The target is a PRD domain-containing protein from Lactobacillaceae: MSGMDEPWLTEDVQKVLREAHHQAETADALAYVFKLMRQAEIEPTELQLVILINHVSEMVDRSITGEQLPAVEPEMFAGVSPVALNIAGQLVNHLGNLSDSEKYVVSIHFETALQNS

The starting nanobody, numbered sequentially along its chain, is: EVQLVESGGGVVQPGGSLRLSCAASGFTIDGYWLYWYRQAAGIERELIASIWELDYPLYVKSVKGRFTISRDNSENTMYLQMNSLRAEDTGLYYCATQPPGKRGEAGRKHWGQGTLVTVSS

Here is the predicted structure of the unmutated complex.
Amino acid sequence: MSGMDEPWLTEDVQKVLREAHHQAETADALAYVFKLMRQAEIEPTELQLVILINHVSEMVDRSITGEQLPAVEPEMFAGVSPVALNIAGQLVNHLGNLSDSEKYVVSIHFETALQNS
Amino acid sequence: EVQLVESGGGVVQPGGSLRLSCAASGFTIDGYWLYWYRQAAGIERELIASIWELDYPLYVKSVKGRFTISRDNSENTMYLQMNSLRAEDTGLYYCATQPPGKRGEAGRKHWGQGTLVTVSS
């Protein structure tokens, strides 16, 4: 019941939620992302996490408005790990109404966290 | 008003090194997606190196391990360090920038004019 042990309950995460245009949708998206990261044993640094959650809030905004990121060249992302791409794909499918570019761009967030030692 | 100006191209022997610079004016590069493209004679421009979110660099296979993309926000400049140059690296090199999360004209890539790199023995 208490969320004291949940990573999304940090002050930084709560600040992003308070400032989000779509608070309920952003909270749902963040809970989903944290679940995916926990299952894959991805542990971002505090800075990586803040950047990720702000990015997810923007993805939620685009999912609702229908705005799209610029097209990317998927070949460029061939070096991103299958784990990072898989999690990115699951997040994009969860949010809906997002272009393929969203998967590739957000996969960078998961990939950098996977490379932490 | 937005300008990107490449420099540092030249003639170099195989195995040599060059450092390309791309100076930006009219905007700050901090937070932008950054790219280097190259174009050999008679073929389409190809993306070879990029900096995305979190300053994470990505490279195509043919340059990975030999080229390094970087940025210096205090100089408002991005760079491409090219080592172990090969004849197939010969071409016109362009920098480009793009603001993340924008679409249409506001999200359009901005291009430099190109700088020529010739690798010959």

All structures and binding effects here are computed predictions, and experiments might show something different.

What happens if we edit the binder's leucine 54 to isoleucine and arginine 103 to lysine? Leu54, in CDR2, rests on the target's Ile51, His109 and Thr112; Arg103, in CDR3, meets its Glu67 and Gln68.

Prediction: Predicted affinity holds about level, and the starting design stays. Ile54 trades target Ile51 for Ile108, while Lys103 keeps Glu67. Both edits preserve side-chain character, probably explaining the tolerance.

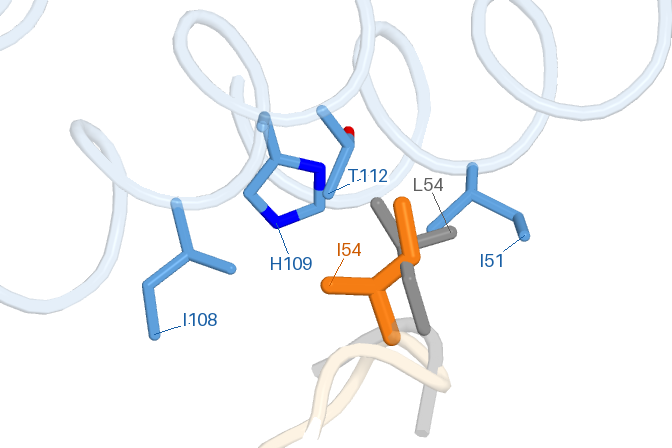
Leucine 54 to isoleucine, old side chain gray and new orange, with target Ile51, Ile108, His109 and Thr112 in blue. These views use one predicted model apiece and draw its polar contacts as dashes; a bond that most other predictions lack is treated as absent in the text.

What about tryptophan 52 to leucine, leucine 54 to alanine and glycine 107 to serine? Trp52, in CDR2, lies against target Val72 and Phe77, while Gly107, in CDR3, grazes Pro70.

Prediction: Predicted affinity rises sharply, making this the best design so far. Leu52 settles against target Phe77 and Ile108, Ala54 makes only faint contact, and Ser107 has no lasting partner. Binder Glu53 gains target His55, and framework Val60 gains Met76. A slimmer CDR2 may seat better.

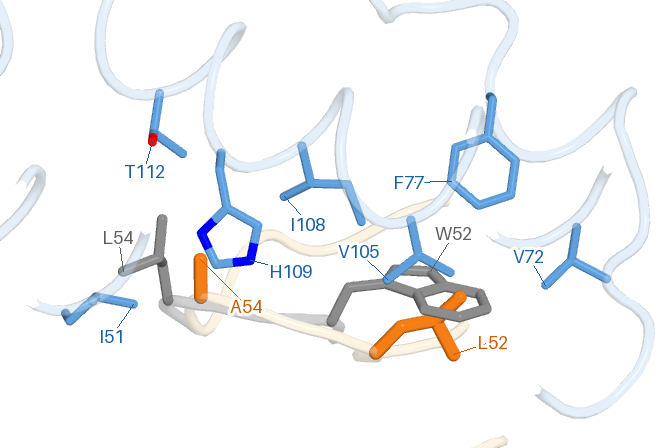
Tryptophan 52 to leucine and leucine 54 to alanine, near target Phe77, Ile108 and His109.

Suppose we edit aspartate 30 to glutamate, off the interface in CDR1, and leucine 52 to tryptophan, beside target Phe77 and Ile108?

Prediction: This step is far inferior by the score. Trp52 also reaches target Val72 and Val105, but binder Leu47 loses Glu73 and binder Tyr56 loses its hydrogen bond to Gln115. The bulky ring may displace its neighbors.

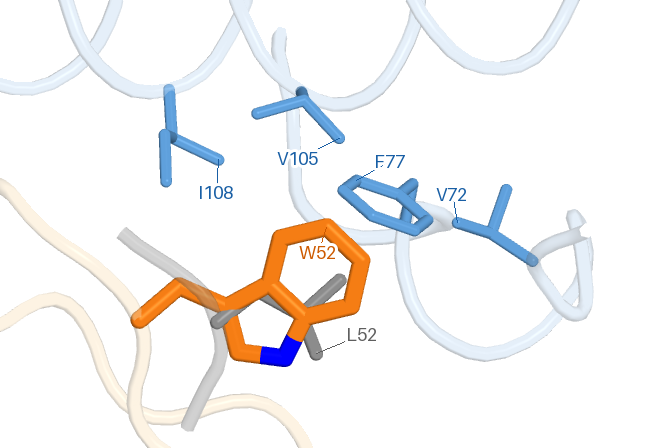
Leucine 52 to tryptophan, among target Val72, Phe77, Val105 and Ile108.

How does CDR2 respond to tyrosine 56 to histidine and tyrosine 59 to leucine? Tyr56 covers target Ile108, Glu111 and Thr112 and hydrogen-bonds to Gln115; Tyr59 brushes target Met76.

Prediction: Predicted affinity falls steeply. The binder cannot be placed reliably, so contacts offer no explanation, though histidine may be too small and polar here.

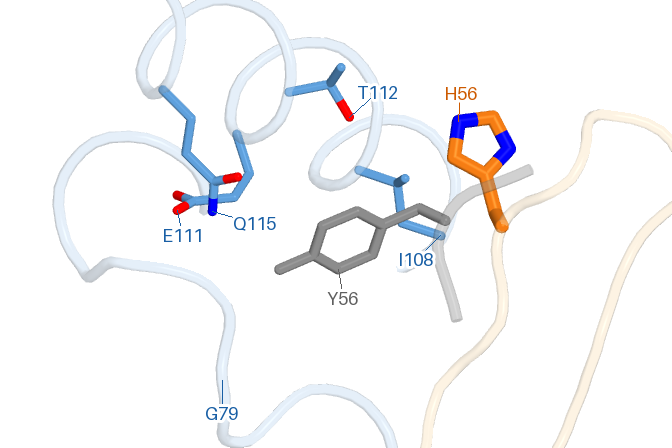
Tyrosine 56 to histidine, with target Ile108, Glu111, Thr112 and Gln115.

What follows from tryptophan 33 to leucine, glutamine 98 to isoleucine and proline 100 to tyrosine? Trp33, in CDR1, spans target Leu69, Pro70, Val72 and Val105. From CDR3, Gln98 leans on that proline and Pro100 skims it.

Prediction: There is a large decrease in predicted affinity, and no trustworthy arrangement emerges. Losing the broad ring over a hydrophobic patch is one plausible cause.

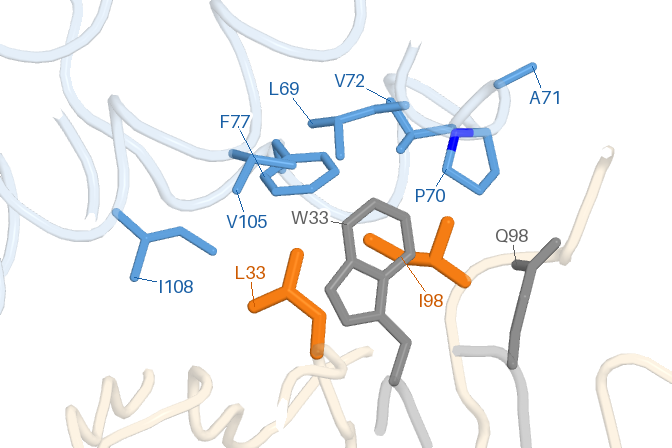
Tryptophan 33 to leucine and glutamine 98 to isoleucine, around target Leu69, Pro70 and Val72.

And glutamate 53 to asparagine, alanine 54 to asparagine and lysine 102 to histidine? Glu53 touches target His55, Val105 and His109, Ala54 hardly reaches Ile108, His109 and Thr112, and binder Lys102 has no regular partner.

Prediction: By the score, the variant is much inferior, and its placement is uncertain. Polar asparagine may suit the partly hydrophobic surroundings of position 54 poorly, but no edit can be singled out.

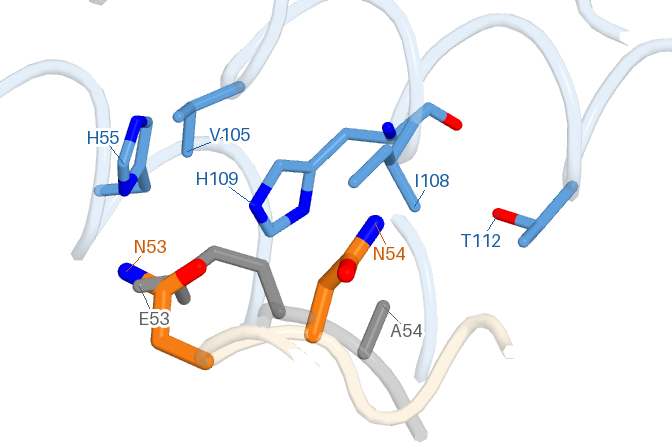
Glutamate 53 and alanine 54 to asparagine, overlaid on the earlier pose near target His55 and His109.

What if one step combines leucine 52 to isoleucine, tyrosine 56 to tryptophan and leucine 58 to isoleucine? Leu52 and Tyr56 share target Ile108, while Leu58 sits on target Met76 and Phe77.

Prediction: Predicted affinity decreases greatly. Ile52 exchanges target Ile108 for Val105, Ile58 adds Ile108, and Trp56 gains His109 but loses Glu111 and Gln115. The side chains remain hydrophobic, so shape is the likelier problem.

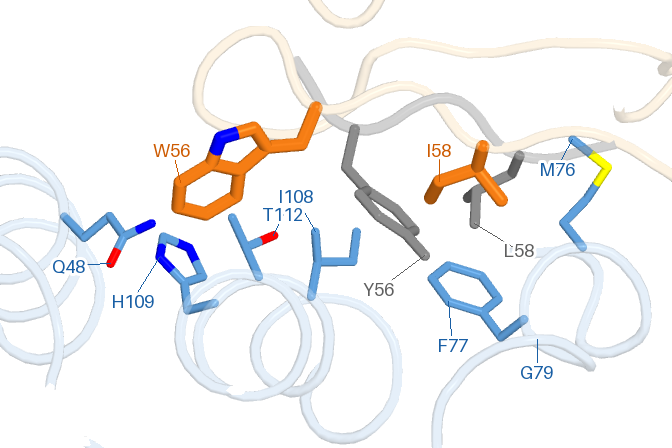
Tyrosine 56 to tryptophan and leucine 58 to isoleucine, by target Met76, Phe77 and Ile108.

What does tyrosine 56 to lysine do alone, replacing the ring that lies on target Ile108, Glu111 and Thr112?

Prediction: Predicted affinity falls. Lys56 still touches target Ile108 and hydrogen-bonds to Gln115, but leaves Glu111 and Thr112. A flexible chain apparently cannot match the ring's packing.

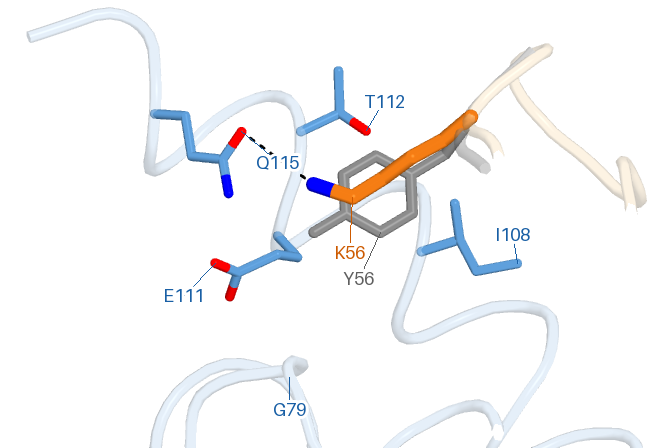
Tyrosine 56 to lysine, beside target Ile108, Glu111 and Gln115.

How about tyrosine 56 to phenylalanine with tyrosine 59 to tryptophan? The first tyrosine bonds to target Gln115, and the second just reaches Met76.

Prediction: The score is essentially unchanged, and neither edit is kept. Phe56 holds target Ile108 and Glu111 without the hydrogen bond, and Trp59 stays peripheral. Alongside the lysine result, this suggests that the ring matters more than the bond.

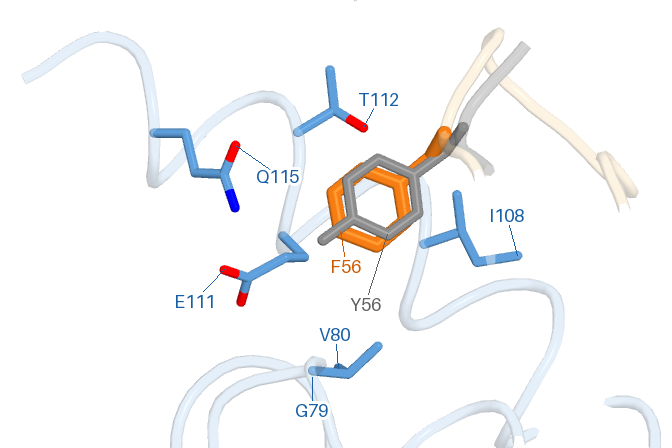
Tyrosine 56 to phenylalanine, beside target Ile108, Glu111 and Gln115.

Where does alanine 54 to leucine take us? Its methyl group only grazes target Ile108, His109 and Thr112.

Prediction: Predicted affinity increases, and the edit is carried forward. Leu54 presses against all three and reaches target Ile51. Filling this space seems to outweigh the loss of binder Glu53's contact with His55 and Tyr56's bond to Gln115. Alanine therefore probably did not drive the earlier gain.

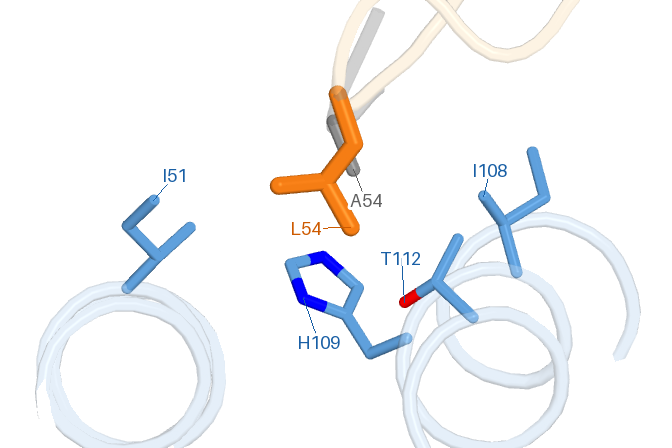
Alanine 54 to leucine, among target Ile51, Ile108, His109 and Thr112.

What would you expect from glycine 101 to arginine and serine 107 to glycine, both in CDR3? Gly101 has no stable contact, and Ser107 brushes target Pro70.

Prediction: The variant is superior by the score and becomes the best design so far. Arg101 forms a salt bridge with target Glu58, although the like-charged Arg62 is close. Binder Pro100 and Arg103 settle onto target Pro70 and Glu67, while Gly107 sits free. The new charge pair is the likeliest contributor.

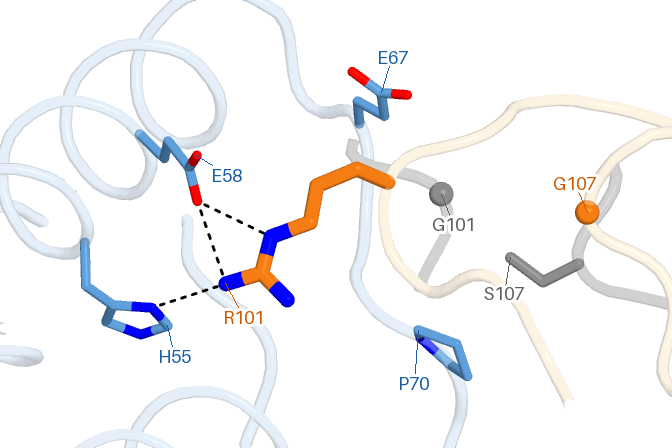
Glycine 101 to arginine and serine 107 to glycine, with target Glu58, Glu67 and Pro70.

What comes of serine 50 to glycine, leucine 52 to asparagine and tyrosine 59 to phenylalanine? All touch the target lightly now: Ser50 at Met76, Leu52 at Val72, Phe77, Val105 and Ile108, and Tyr59 at Glu75 and Met76.

Prediction: Predicted affinity falls heavily, leaving no dependable model of the complex. Burying a polar amide among hydrophobic residues may be costly even where the fit is loose.

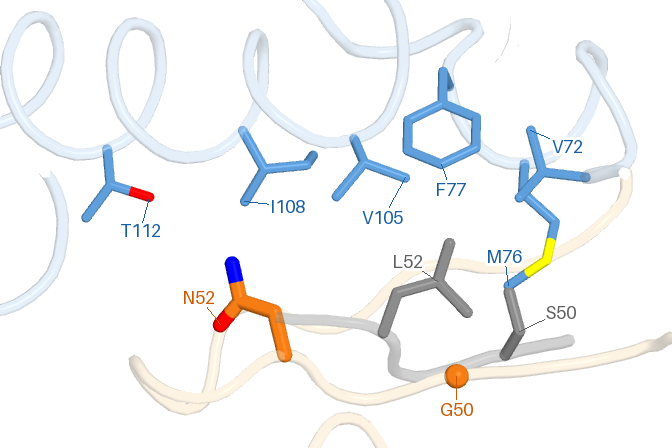
Leucine 52 to asparagine and serine 50 to glycine, near target Met76, Phe77 and Ile108.

Suppose we combine glutamine 98 to lysine, arginine 101 to leucine and arginine 103 to glutamine? Gln98 contacts target Pro70, and the arginines form salt bridges with Glu58 and Glu67, respectively.

Prediction: The result is far inferior by the score. Lys98 keeps target Pro70 and Gln103 hydrogen-bonds to the backbone of Gln68, but Leu101 scarcely makes contact. Losing both salt bridges probably hurts.

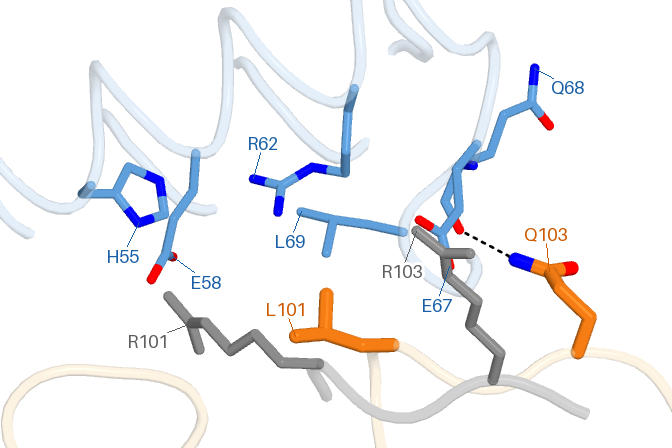
Arginine 101 to leucine and arginine 103 to glutamine, near target Glu58, Glu67 and Gln68.

And arginine 101 to leucine with arginine 103 to serine, opposite those same target glutamates?

Prediction: Predicted affinity decreases. Leu101 lies against target Arg62, Ser103 finds no partner, and binder Pro100 leaves Pro70. Hydrophobic contact seems not to repay the missing charge pairs.

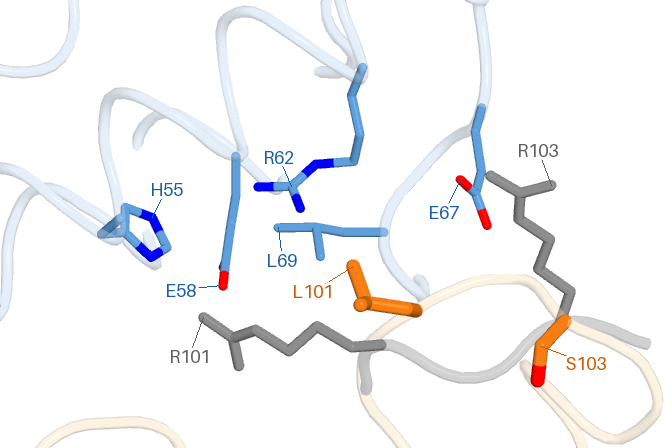
Arginine 101 to leucine and arginine 103 to serine, near target Glu58, Arg62 and Glu67.

How do glutamate 53 to tyrosine, leucine 54 to isoleucine and arginine 103 to alanine fare? On the target, Glu53 now meets Val105, Leu54 meets Ile51, Ile108 and His109, and Arg103 pairs with Glu67.

Prediction: A large fall in predicted affinity follows. Tyr53 hydrogen-bonds to target His55 and His109, but Ile54 misses Ile51 and Ala103 loses Glu67. Since Ile54 was tolerated before, suspicion rests more on the lost charge or tyrosine's bulk.

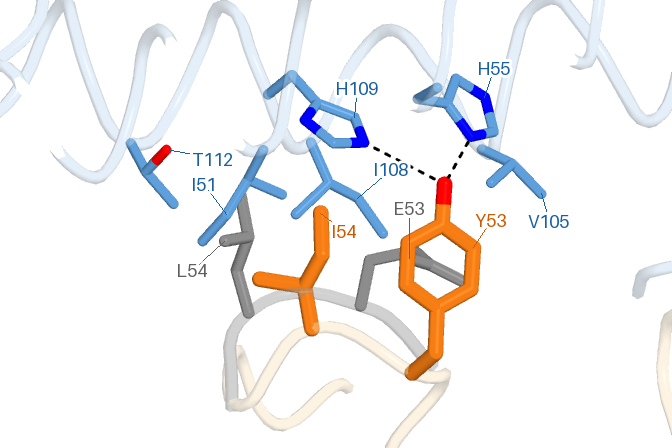
Leucine 54 to isoleucine and glutamate 53 to tyrosine, by target Ile51, His55 and His109.

What about arginine 103 to lysine alone, at the salt bridge with target Glu67?

Prediction: Predicted affinity barely moves, and arginine stays. Lys103 keeps both the packing and the bridge, suggesting that either positive side chain serves.

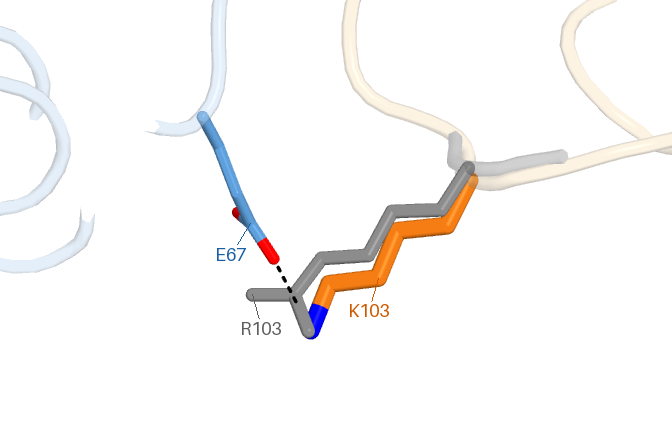
Arginine 103 to lysine, beside target Glu67.

What happens with tryptophan 33 to isoleucine, serine 50 to tyrosine and arginine 103 to asparagine? Trp33 covers the target patch around Pro70, Ser50 skims target Met76, and Arg103 bridges to Glu67.

Prediction: This step is greatly inferior by the score, with no reliable binding geometry. A lost ring, crowding at position 50 and a lost charge could each contribute.

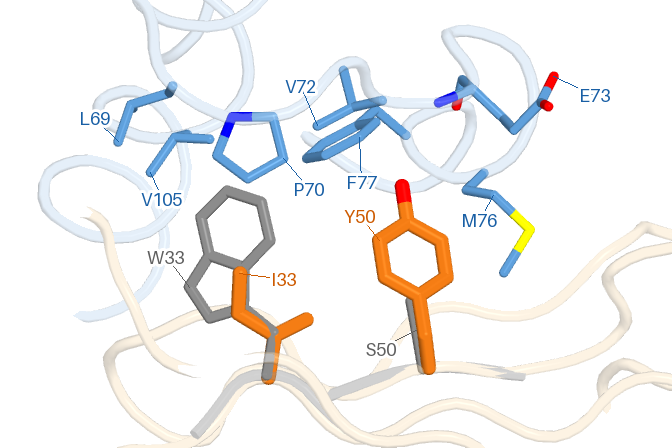
Tryptophan 33 to isoleucine and serine 50 to tyrosine, overlaid on the earlier pose near target Pro70 and Met76.

The best design overall, far above the start in predicted affinity and with a confidently modelled interface, differs from it by tryptophan 52 to leucine and glycine 101 to arginine: EVQLVESGGGVVQPGGSLRLSCAASGFTIDGYWLYWYRQAAGIERELIASILELDYPLYVKSVKGRFTISRDNSENTMYLQMNSLRAEDTGLYYCATQPPRKRGEAGRKHWGQGTLVTVSS

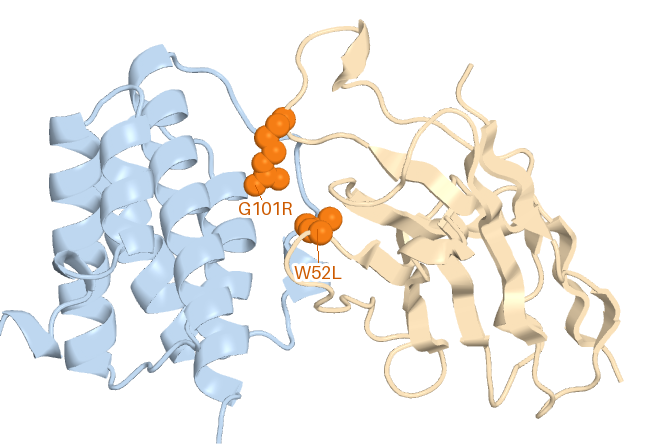
The final complex, target pale blue and binder pale orange, with side chains that differ from the start as orange spheres.

What, then, does this target want? The predictions favor a well-fitted hydrophobic surface: binder Trp33 over target Leu69, Pro70, Val72 and Val105, and binder Leu47, Leu58 and Val60 around target Met76. In CDR2, they favor leucine over tryptophan at 52, leucine over alanine at 54, and tyrosine or phenylalanine at 56, against the target helix bearing Ile108. In CDR3, they favor positive charges, with arginine at 101 facing target Glu58 and arginine or lysine at 103 facing Glu67.

They argue against lysine at 56. On the less direct evidence of combined edits, they also discourage shrinking Trp33, putting asparagine at 52 or 54, using histidine or tryptophan at 56, and removing the CDR3 salt bridges.